# Nanobody mutations against the flagellar secretion chaperone FliS

The target was the bacterial flagellar secretion chaperone FliS.

Target sequence: MMNNPYLEIMVANANPVRLVIMLYEKAINCLENALEIGDTEDFDMQRSKYEEMGRALEIISVLDAILDMEKGGEIAKNLREIYRSLTDELTYQMLKEDKERLEKVVKILKNLKSAWEEVERIHYGKAQKVAPGV

Starting nanobody, numbered sequentially along the chain: QVQLVETGGGLVQPGGSLKLSCAASGSISSINAVGWYRQAPGKQRELVATMILGRFILSEDSVKGRFTISRDNAKNTVYLQMNSLKPEDTAVYYCNANNLMNYPPNYWGQGTQVTVSS

A model of the two together, with the target as the first chain:
Amino acid sequence: MMNNPYLEIMVANANPVRLVIMLYEKAINCLENALEIGDTEDFDMQRSKYEEMGRALEIISVLDAILDMEKGGEIAKNLREIYRSLTDELTYQMLKEDKERLEKVVKILKNLKSAWEEVERIHYGKAQKVAPGV
Amino acid sequence: QVQLVETGGGLVQPGGSLKLSCAASGSISSINAVGWYRQAPGKQRELVATMILGRFILSEDSVKGRFTISRDNAKNTVYLQMNSLKPEDTAVYYCNANNLMNYPPNYWGQGTQVTVSS
Repeated sequence: MMNNPYLEIMVANANPVRLVIMLYEKAINCLENALEIGDTEDFDMQRSKYEEMGRALEIISVLDAILDMEKGGEIAKNLREIYRSLTDELTYQMLKEDKERLEKVVKILKNLKSAWEEVERIHYGKAQKVAPGV
Repeated sequence: QVQLVETGGGLVQPGGSLKLSCAASGSISSINAVGWYRQAPGKQRELVATMILGRFILSEDSVKGRFTISRDNAKNTVYLQMNSLKPEDTAVYYCNANNLMNYPPNYWGQGTQVTVSS
């Protein structure tokens, strides 16, 4: 008879939205690192900056690839359009740097992350952070 | 319907190695993220490492360089090679297969205990 209610809650706490939020966090961190490096004549610093931007590009491509276009409807379509616009912008940033435009990319990602955090709160709210049992 | 079964846990000394296996009852190649979480006593479950789209690895900083995730699609199995184990790695390790933005599916195994102590 005895169900372990902490195990049931623990299983539910590893929500799928959390991984998406972590992908956004890593992409934002990469772009913020690139912004912190900034405009430089140091070849090693310039390489590091483009490596950070390349990592963010890879993460955005993963976010695009995991969209469910069949079940996601208009939201998935809109997200794909946004992701591809961000990818295009970051590709241009590797050719022609523009701090203000890169800051806008970071802001867009932060706004999207906040929207996913709201989804997480609604679907996985505080009732799902009970300590583990087994 | 996919069932996940973890094996390979046990007791190991600090500095030792273990290899965890997660065998799936069906194909996991179309599931966006397949990987490992762990939960230590009194702590929340945390990501250890997951492989997204069969190629992109997202892992906890504390295990980078020590733990390696891999998969064998023909066997529907995901592995976690754990090297240089520390007492703080003591936890129940869970396999997870998760389509991320497309809820569901979200499959969990029952977990396997890893204990690192002298």

All structures and binding outcomes described here were computed, not measured.

## Step 1. Asparagine 98 to valine, asparagine 102 to glutamine

In the binder's CDR3 loop, Asn98 rested against target Pro16 and Asn102 against target Asp68. Predicted affinity decreased sharply, and the variant could not be placed reliably on FliS. Valine removed a polar amide and glutamine lengthened one, but their effects could not be separated.

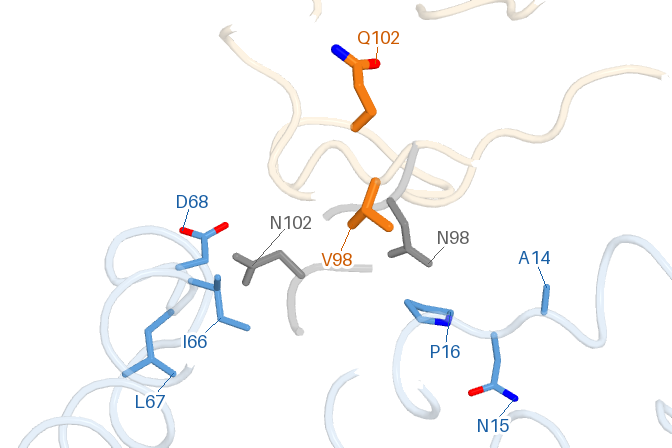
Asn98 to valine and Asn102 to glutamine, overlaid on the parent pose near target Pro16 and Asp68, with old side chains gray, new ones orange and target residues blue. Only one of the repeated predictions is pictured each time, with dashes for its possible hydrogen bonds; only those that persist from model to model count as bonds in the text.

## Step 2. Serine 59 to glycine

Binder Ser59, in CDR2, had no consistent contact with FliS. Predicted affinity was essentially unchanged, so the parent sequence stayed. Glycine made no steady contact either. Binder Lys64 no longer sat close to the like-charged target Lys26, with no evident benefit.

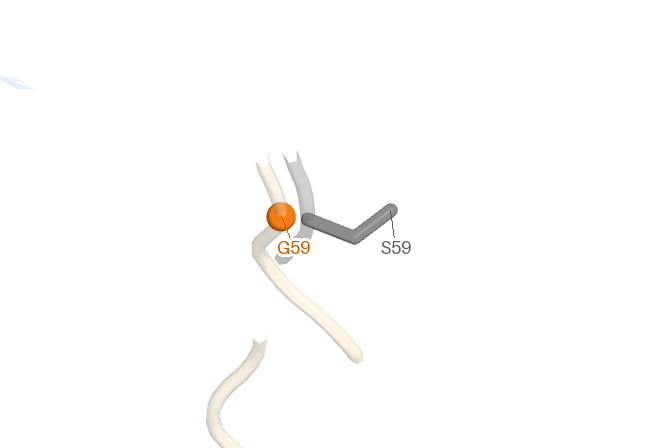
Ser59 to glycine, with no target residue close enough to show.

## Step 3. Leucine 58 to proline

This CDR2 leucine lay against target Met22. The mutation caused a large decrease in predicted affinity and left the binding position uncertain. Proline restricts the backbone and lacks an amide hydrogen, so it may have distorted this stretch of the binder.

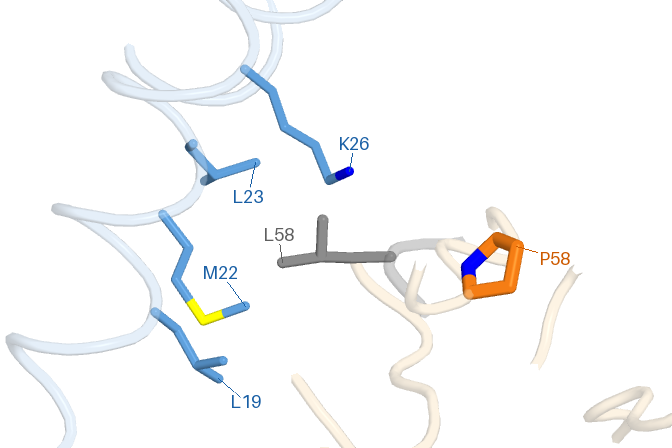
Leu58 to proline, overlaid on the parent pose near target Leu19, Met22, Leu23 and Lys26.

## Step 4. Leucine 53 to tryptophan, phenylalanine 56 to glutamine

Both CDR2 residues covered a largely hydrophobic helical surface. Binder Leu53 touched target Val62 and Ile66, while binder Phe56 touched target Leu23, Glu58, Ile59 and Val62. Predicted affinity decreased steeply, and no dependable complex emerged. Tryptophan may have been too bulky, glutamine too polar, or both.

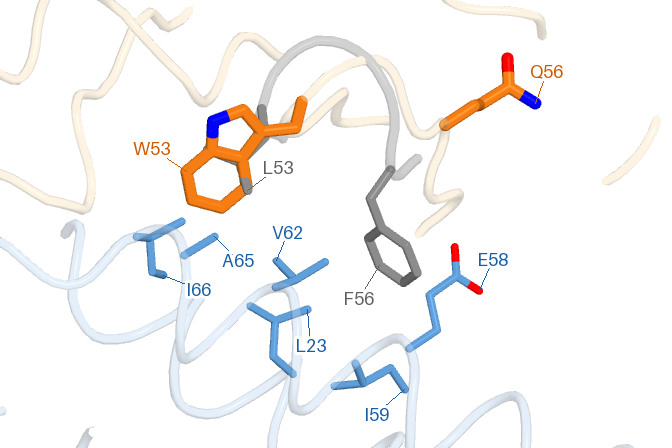
Leu53 to tryptophan and Phe56 to glutamine, overlaid on the parent pose near target Leu23, Ile59, Val62 and Ile66.

## Step 5. Threonine 50 to tryptophan, leucine 53 to isoleucine

In CDR2, Thr50 met target Leu19, and Leu53 met target Val62 and Ile66. The pair greatly decreased predicted affinity, leaving no trustworthy pose. A large ring in place of threonine could have crowded the interface, although isoleucine's different branching might also have mattered.

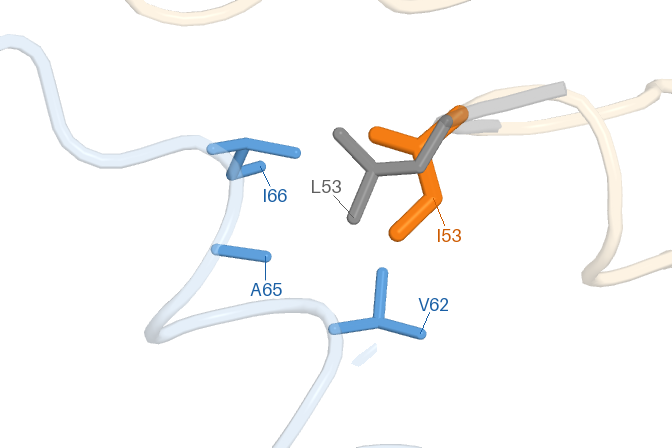
Leu53 to isoleucine beside target Val62, Ala65 and Ile66.

## Step 6. Leucine 53 to phenylalanine, phenylalanine 56 to tryptophan

These mutations enlarged the two binder side chains that shared target Val62. Predicted affinity decreased markedly, and the model settled on no clear arrangement. Both replacements were hydrophobic, suggesting that shape mattered here as well as oiliness.

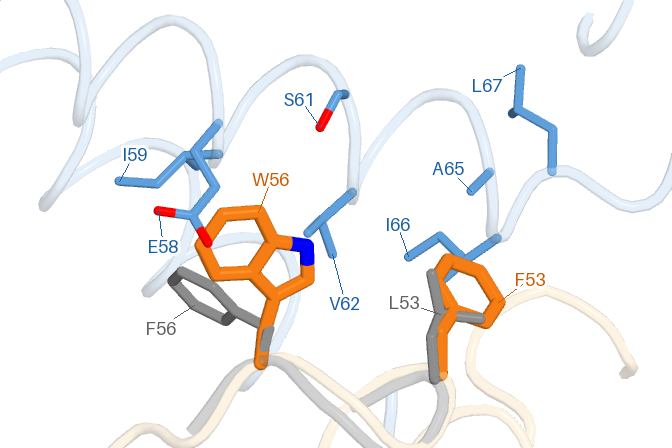
Leu53 to phenylalanine and Phe56 to tryptophan, overlaid on the parent pose near target Ile59, Val62 and Ile66.

## Step 7. Leucine 53 to phenylalanine

Here only the binder leucine facing target Val62 and Ile66 was replaced. A large decrease in predicted affinity followed, again without a reliable pose. This mutation alone was thus enough to produce a loss like that of step 6, perhaps because a rigid ring fitted poorly where leucine had sat.

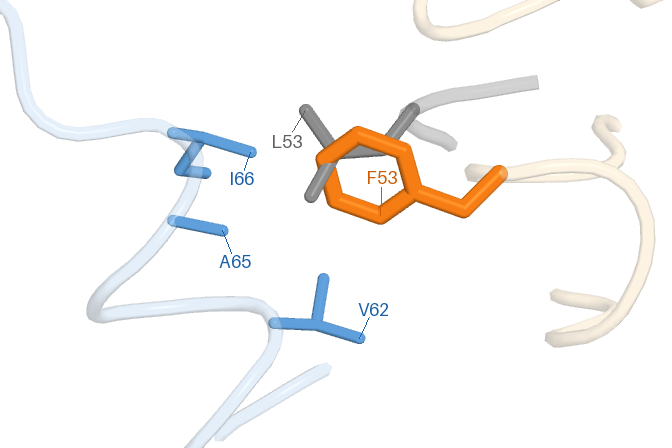
Leu53 to phenylalanine beside target Val62, Ala65 and Ile66.

## Step 8. Asparagine 102 to arginine, proline 105 to leucine

Within CDR3, Asn102 touched target Asp68, whereas Pro105 had no steady partner. Predicted affinity increased greatly, and this variant became the parent sequence. The pose shifted, and binder Arg102 formed salt bridges with target Asp68 and Glu70, while Leu105 made no lasting contact. Reaching this acidic loop plausibly helped, but removing proline could also have let CDR3 settle differently.

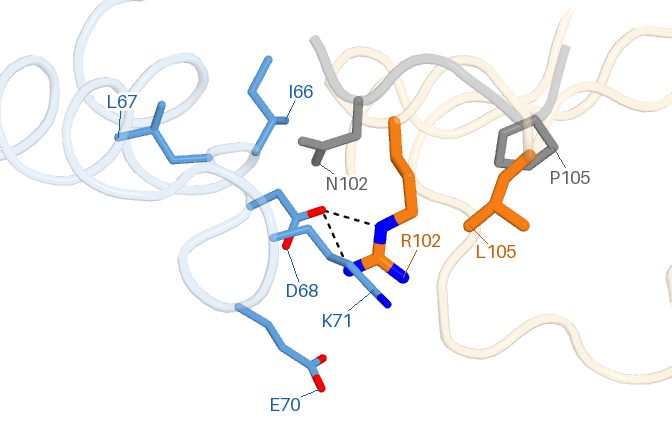
Asn102 to arginine and Pro105 to leucine, with target Asp68, Glu70 and Lys71.

## Step 9. Leucine 53 to arginine, phenylalanine 56 to glycine

In the new parent sequence, these CDR2 residues still covered the patch around target Val62. Predicted affinity decreased drastically, with no credible placement of the binder. Arginine brought charge to a mostly nonpolar surface and glycine removed a whole side chain, either of which could have undone the packing.

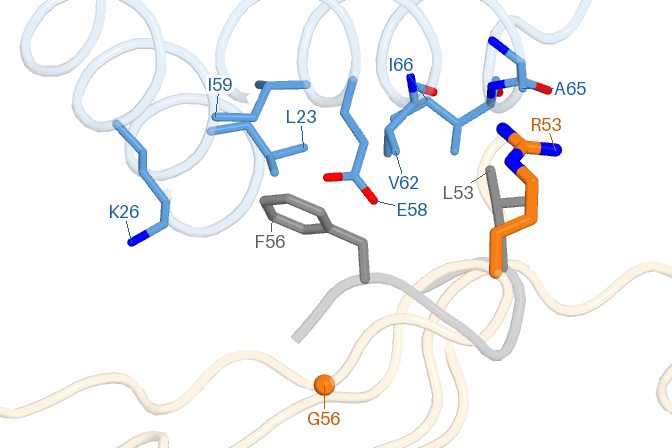
Leu53 to arginine and Phe56 to glycine, overlaid on the parent pose near target Leu23, Val62 and Ile66.

## Step 10. Phenylalanine 56 to serine, methionine 101 to serine

Binder Phe56 lay on target Leu23, Glu58, Ile59 and Val62, and Met101 of CDR3 reached target Val20, Ile66 and Trp116. The result was a large decrease in predicted affinity. In a shifted pose, binder Ser56 only grazed target Arg55, and Ser101 hydrogen-bonded to the backbone of target Ile66. Binder Ile57 picked up target Val62, but Thr50 lost target Leu19. The new contacts apparently could not replace two large hydrophobic side chains.

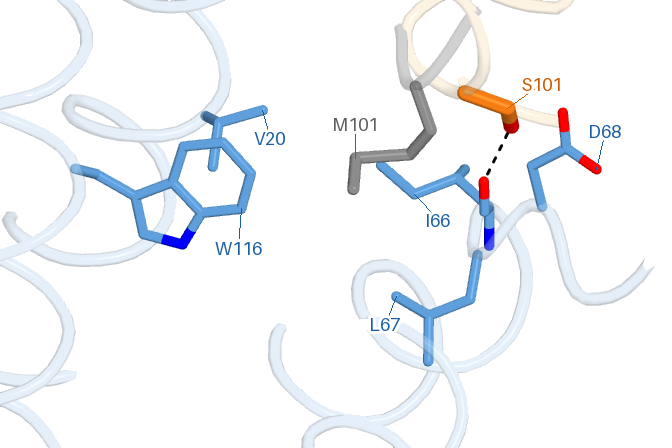
Met101 to serine among target Val20, Ile66, Leu67, Asp68 and Trp116.

## Step 11. Proline 104 to aspartate

This CDR3 proline made no regular contact with FliS. Predicted affinity increased, and the mutation was carried forward. Asp104 had no steady partner either, but binder Leu100 gained contact with target Val20, while Arg102 lost its salt bridge to target Glu70. The benefit was probably indirect, perhaps through altered loop shape.

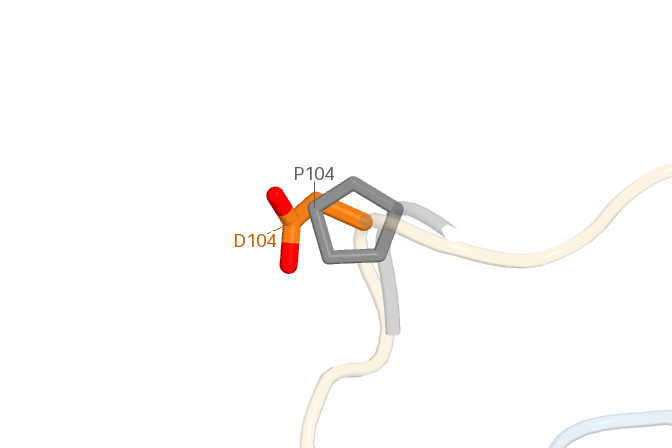
Pro104 to aspartate, with no target residue within drawing range.

## Step 12. Isoleucine 52 to tryptophan, phenylalanine 56 to arginine

Both CDR2 residues touched target Leu23, with binder Phe56 also spanning target Glu58, Ile59 and Val62. Predicted affinity decreased severely, and the pose became uncertain. Arginine might have paired with target Glu58, but crowding by tryptophan or loss of the phenyl ring presumably outweighed any attraction.

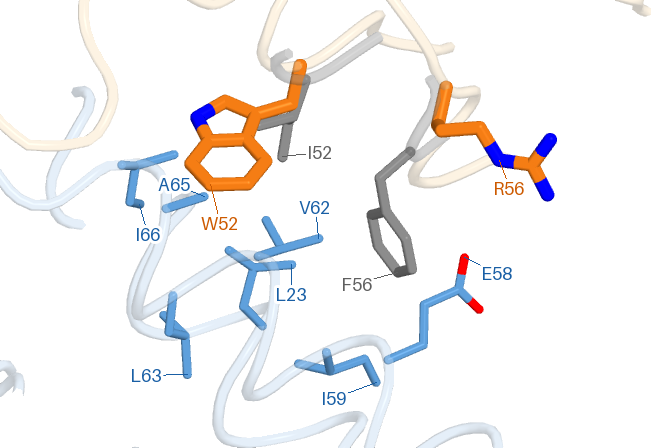
Ile52 to tryptophan and Phe56 to arginine, overlaid on the parent pose near target Leu23, Glu58, Ile59 and Val62.

## Step 13. Valine 34 to methionine, tyrosine 103 to isoleucine

Val34 of CDR1 had no stable target contact, and Tyr103 of CDR3 leaned on target His123. Together the mutations increased predicted affinity, and both entered the parent sequence. Binder Ile103 kept the contact with target His123, and Met34 gained none. Framework Arg45 added a backbone-to-backbone hydrogen bond with target Met10 and packing against target Ala14. The binder may have seated better, though neither mutation could be credited alone.

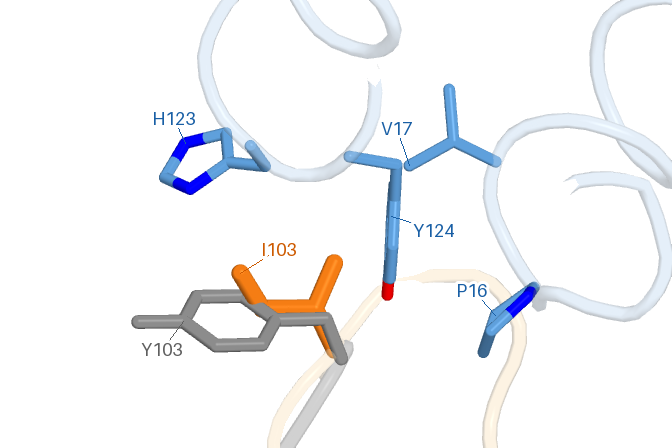
Tyr103 to isoleucine near target Pro16, Val17, His123 and Tyr124.

## Step 14. Arginine 102 to serine, isoleucine 103 to asparagine

By now binder Arg102 lay against the like-charged target Lys71, without its earlier salt bridges, while Ile103 touched target His123. Predicted affinity decreased. Binder Ser102 merely brushed target Pro16, and Asn103 hydrogen-bonded to target Tyr124. In the framework, Gln44 lost a hydrogen bond to target Asn13, and Arg45 let go of target Met10 and Ala14. Small polar residues may have supported the loop less well.

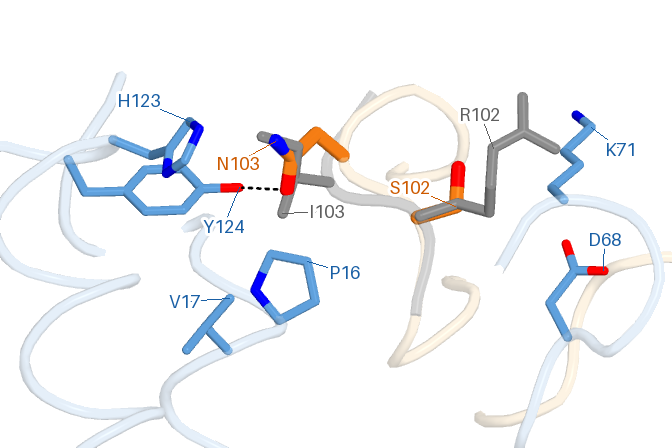
Arg102 to serine and Ile103 to asparagine near target Pro16, Lys71, His123 and Tyr124.

## Step 15. Leucine 58 to isoleucine, isoleucine 103 to asparagine

Binder Leu58 now contacted target Leu23 and Lys26, and Ile103 contacted target His123. This combination decreased predicted affinity sharply. Binder Ile58 kept only target Leu23, and Asn103 skimmed target Pro16, His123 and Tyr124. Although binder Leu100 gained target Pro16, Tyr37 and Arg45 lost target Ala14, and the bond to target Met10 disappeared. Both variants carrying Asn103 loosened the framework contacts, which cast suspicion on it without isolating its effect.

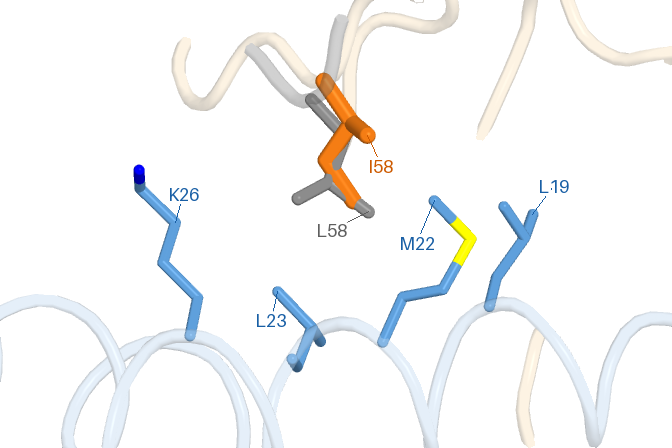
Leu58 to isoleucine near target Leu19, Met22, Leu23 and Lys26.

## Step 16. Arginine 102 to leucine

The binder's arginine sat against target Lys71, positive charge beside positive charge. Predicted affinity held about level, and the parent sequence was retained. Binder Leu102 nestled against target Asp68 and Lys71, and Ile103 gained target Pro16 and Val17, while Arg45 lost its bond to target Met10. In this background, packing at position 102 seemed to serve as well as charge.

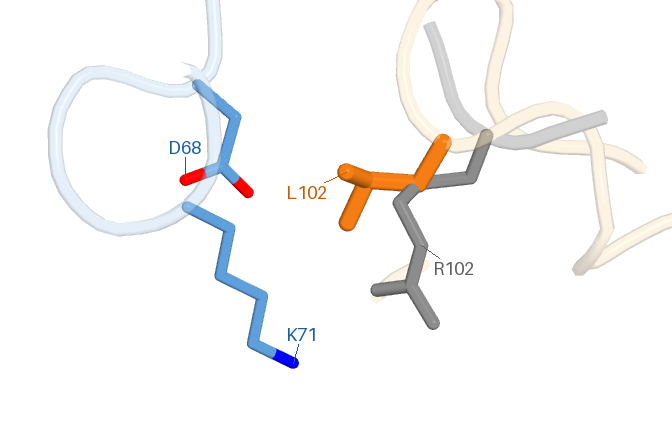
Arg102 to leucine beside target Asp68 and Lys71.

## The resulting design and what FliS favored

The best design came from step 13 and carried Met34, Arg102, Ile103, Asp104 and Leu105. Its predicted affinity was far above that of the starting nanobody, and its interface was modelled with confidence.

Final sequence: QVQLVETGGGLVQPGGSLKLSCAASGSISSINAMGWYRQAPGKQRELVATMILGRFILSEDSVKGRFTISRDNAKNTVYLQMNSLKPEDTAVYYCNANNLMRIDLNYWGQGTQVTVSS

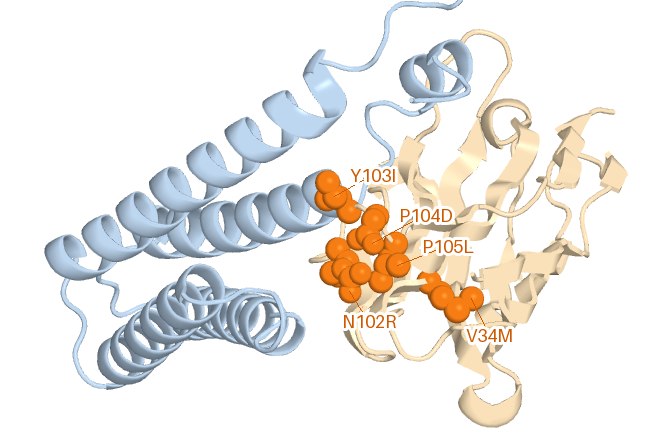
The whole final complex, with FliS pale blue, the binder pale orange and the mutated side chains as orange spheres.

The predictions favored closely fitted hydrophobic side chains over target Leu19, Val20, Leu23, Ile59, Val62 and Ile66. Binder Ile52, Leu53, Phe56 and Leu58 supplied these from CDR2, beside the small Thr50. Leu100 and Met101 did so from CDR3, the latter also reaching target Trp116. Framework Tyr37, Gln44, Arg45 and Trp108 held the target segment from Met10 to Ala14, and Leu47 covered target Leu19 and Met22.

The gains all involved binder positions 102 to 105. There the predictions favored arginine or leucine at 102, isoleucine at 103 against target His123, and replacement of the prolines at 104 and 105. They disfavored phenylalanine at 53 and proline at 58. On the weaker evidence of paired mutations, they also argued against tryptophan in the CDR2 contact positions, any tested replacement of Phe56, and small polar residues at 101 or 103.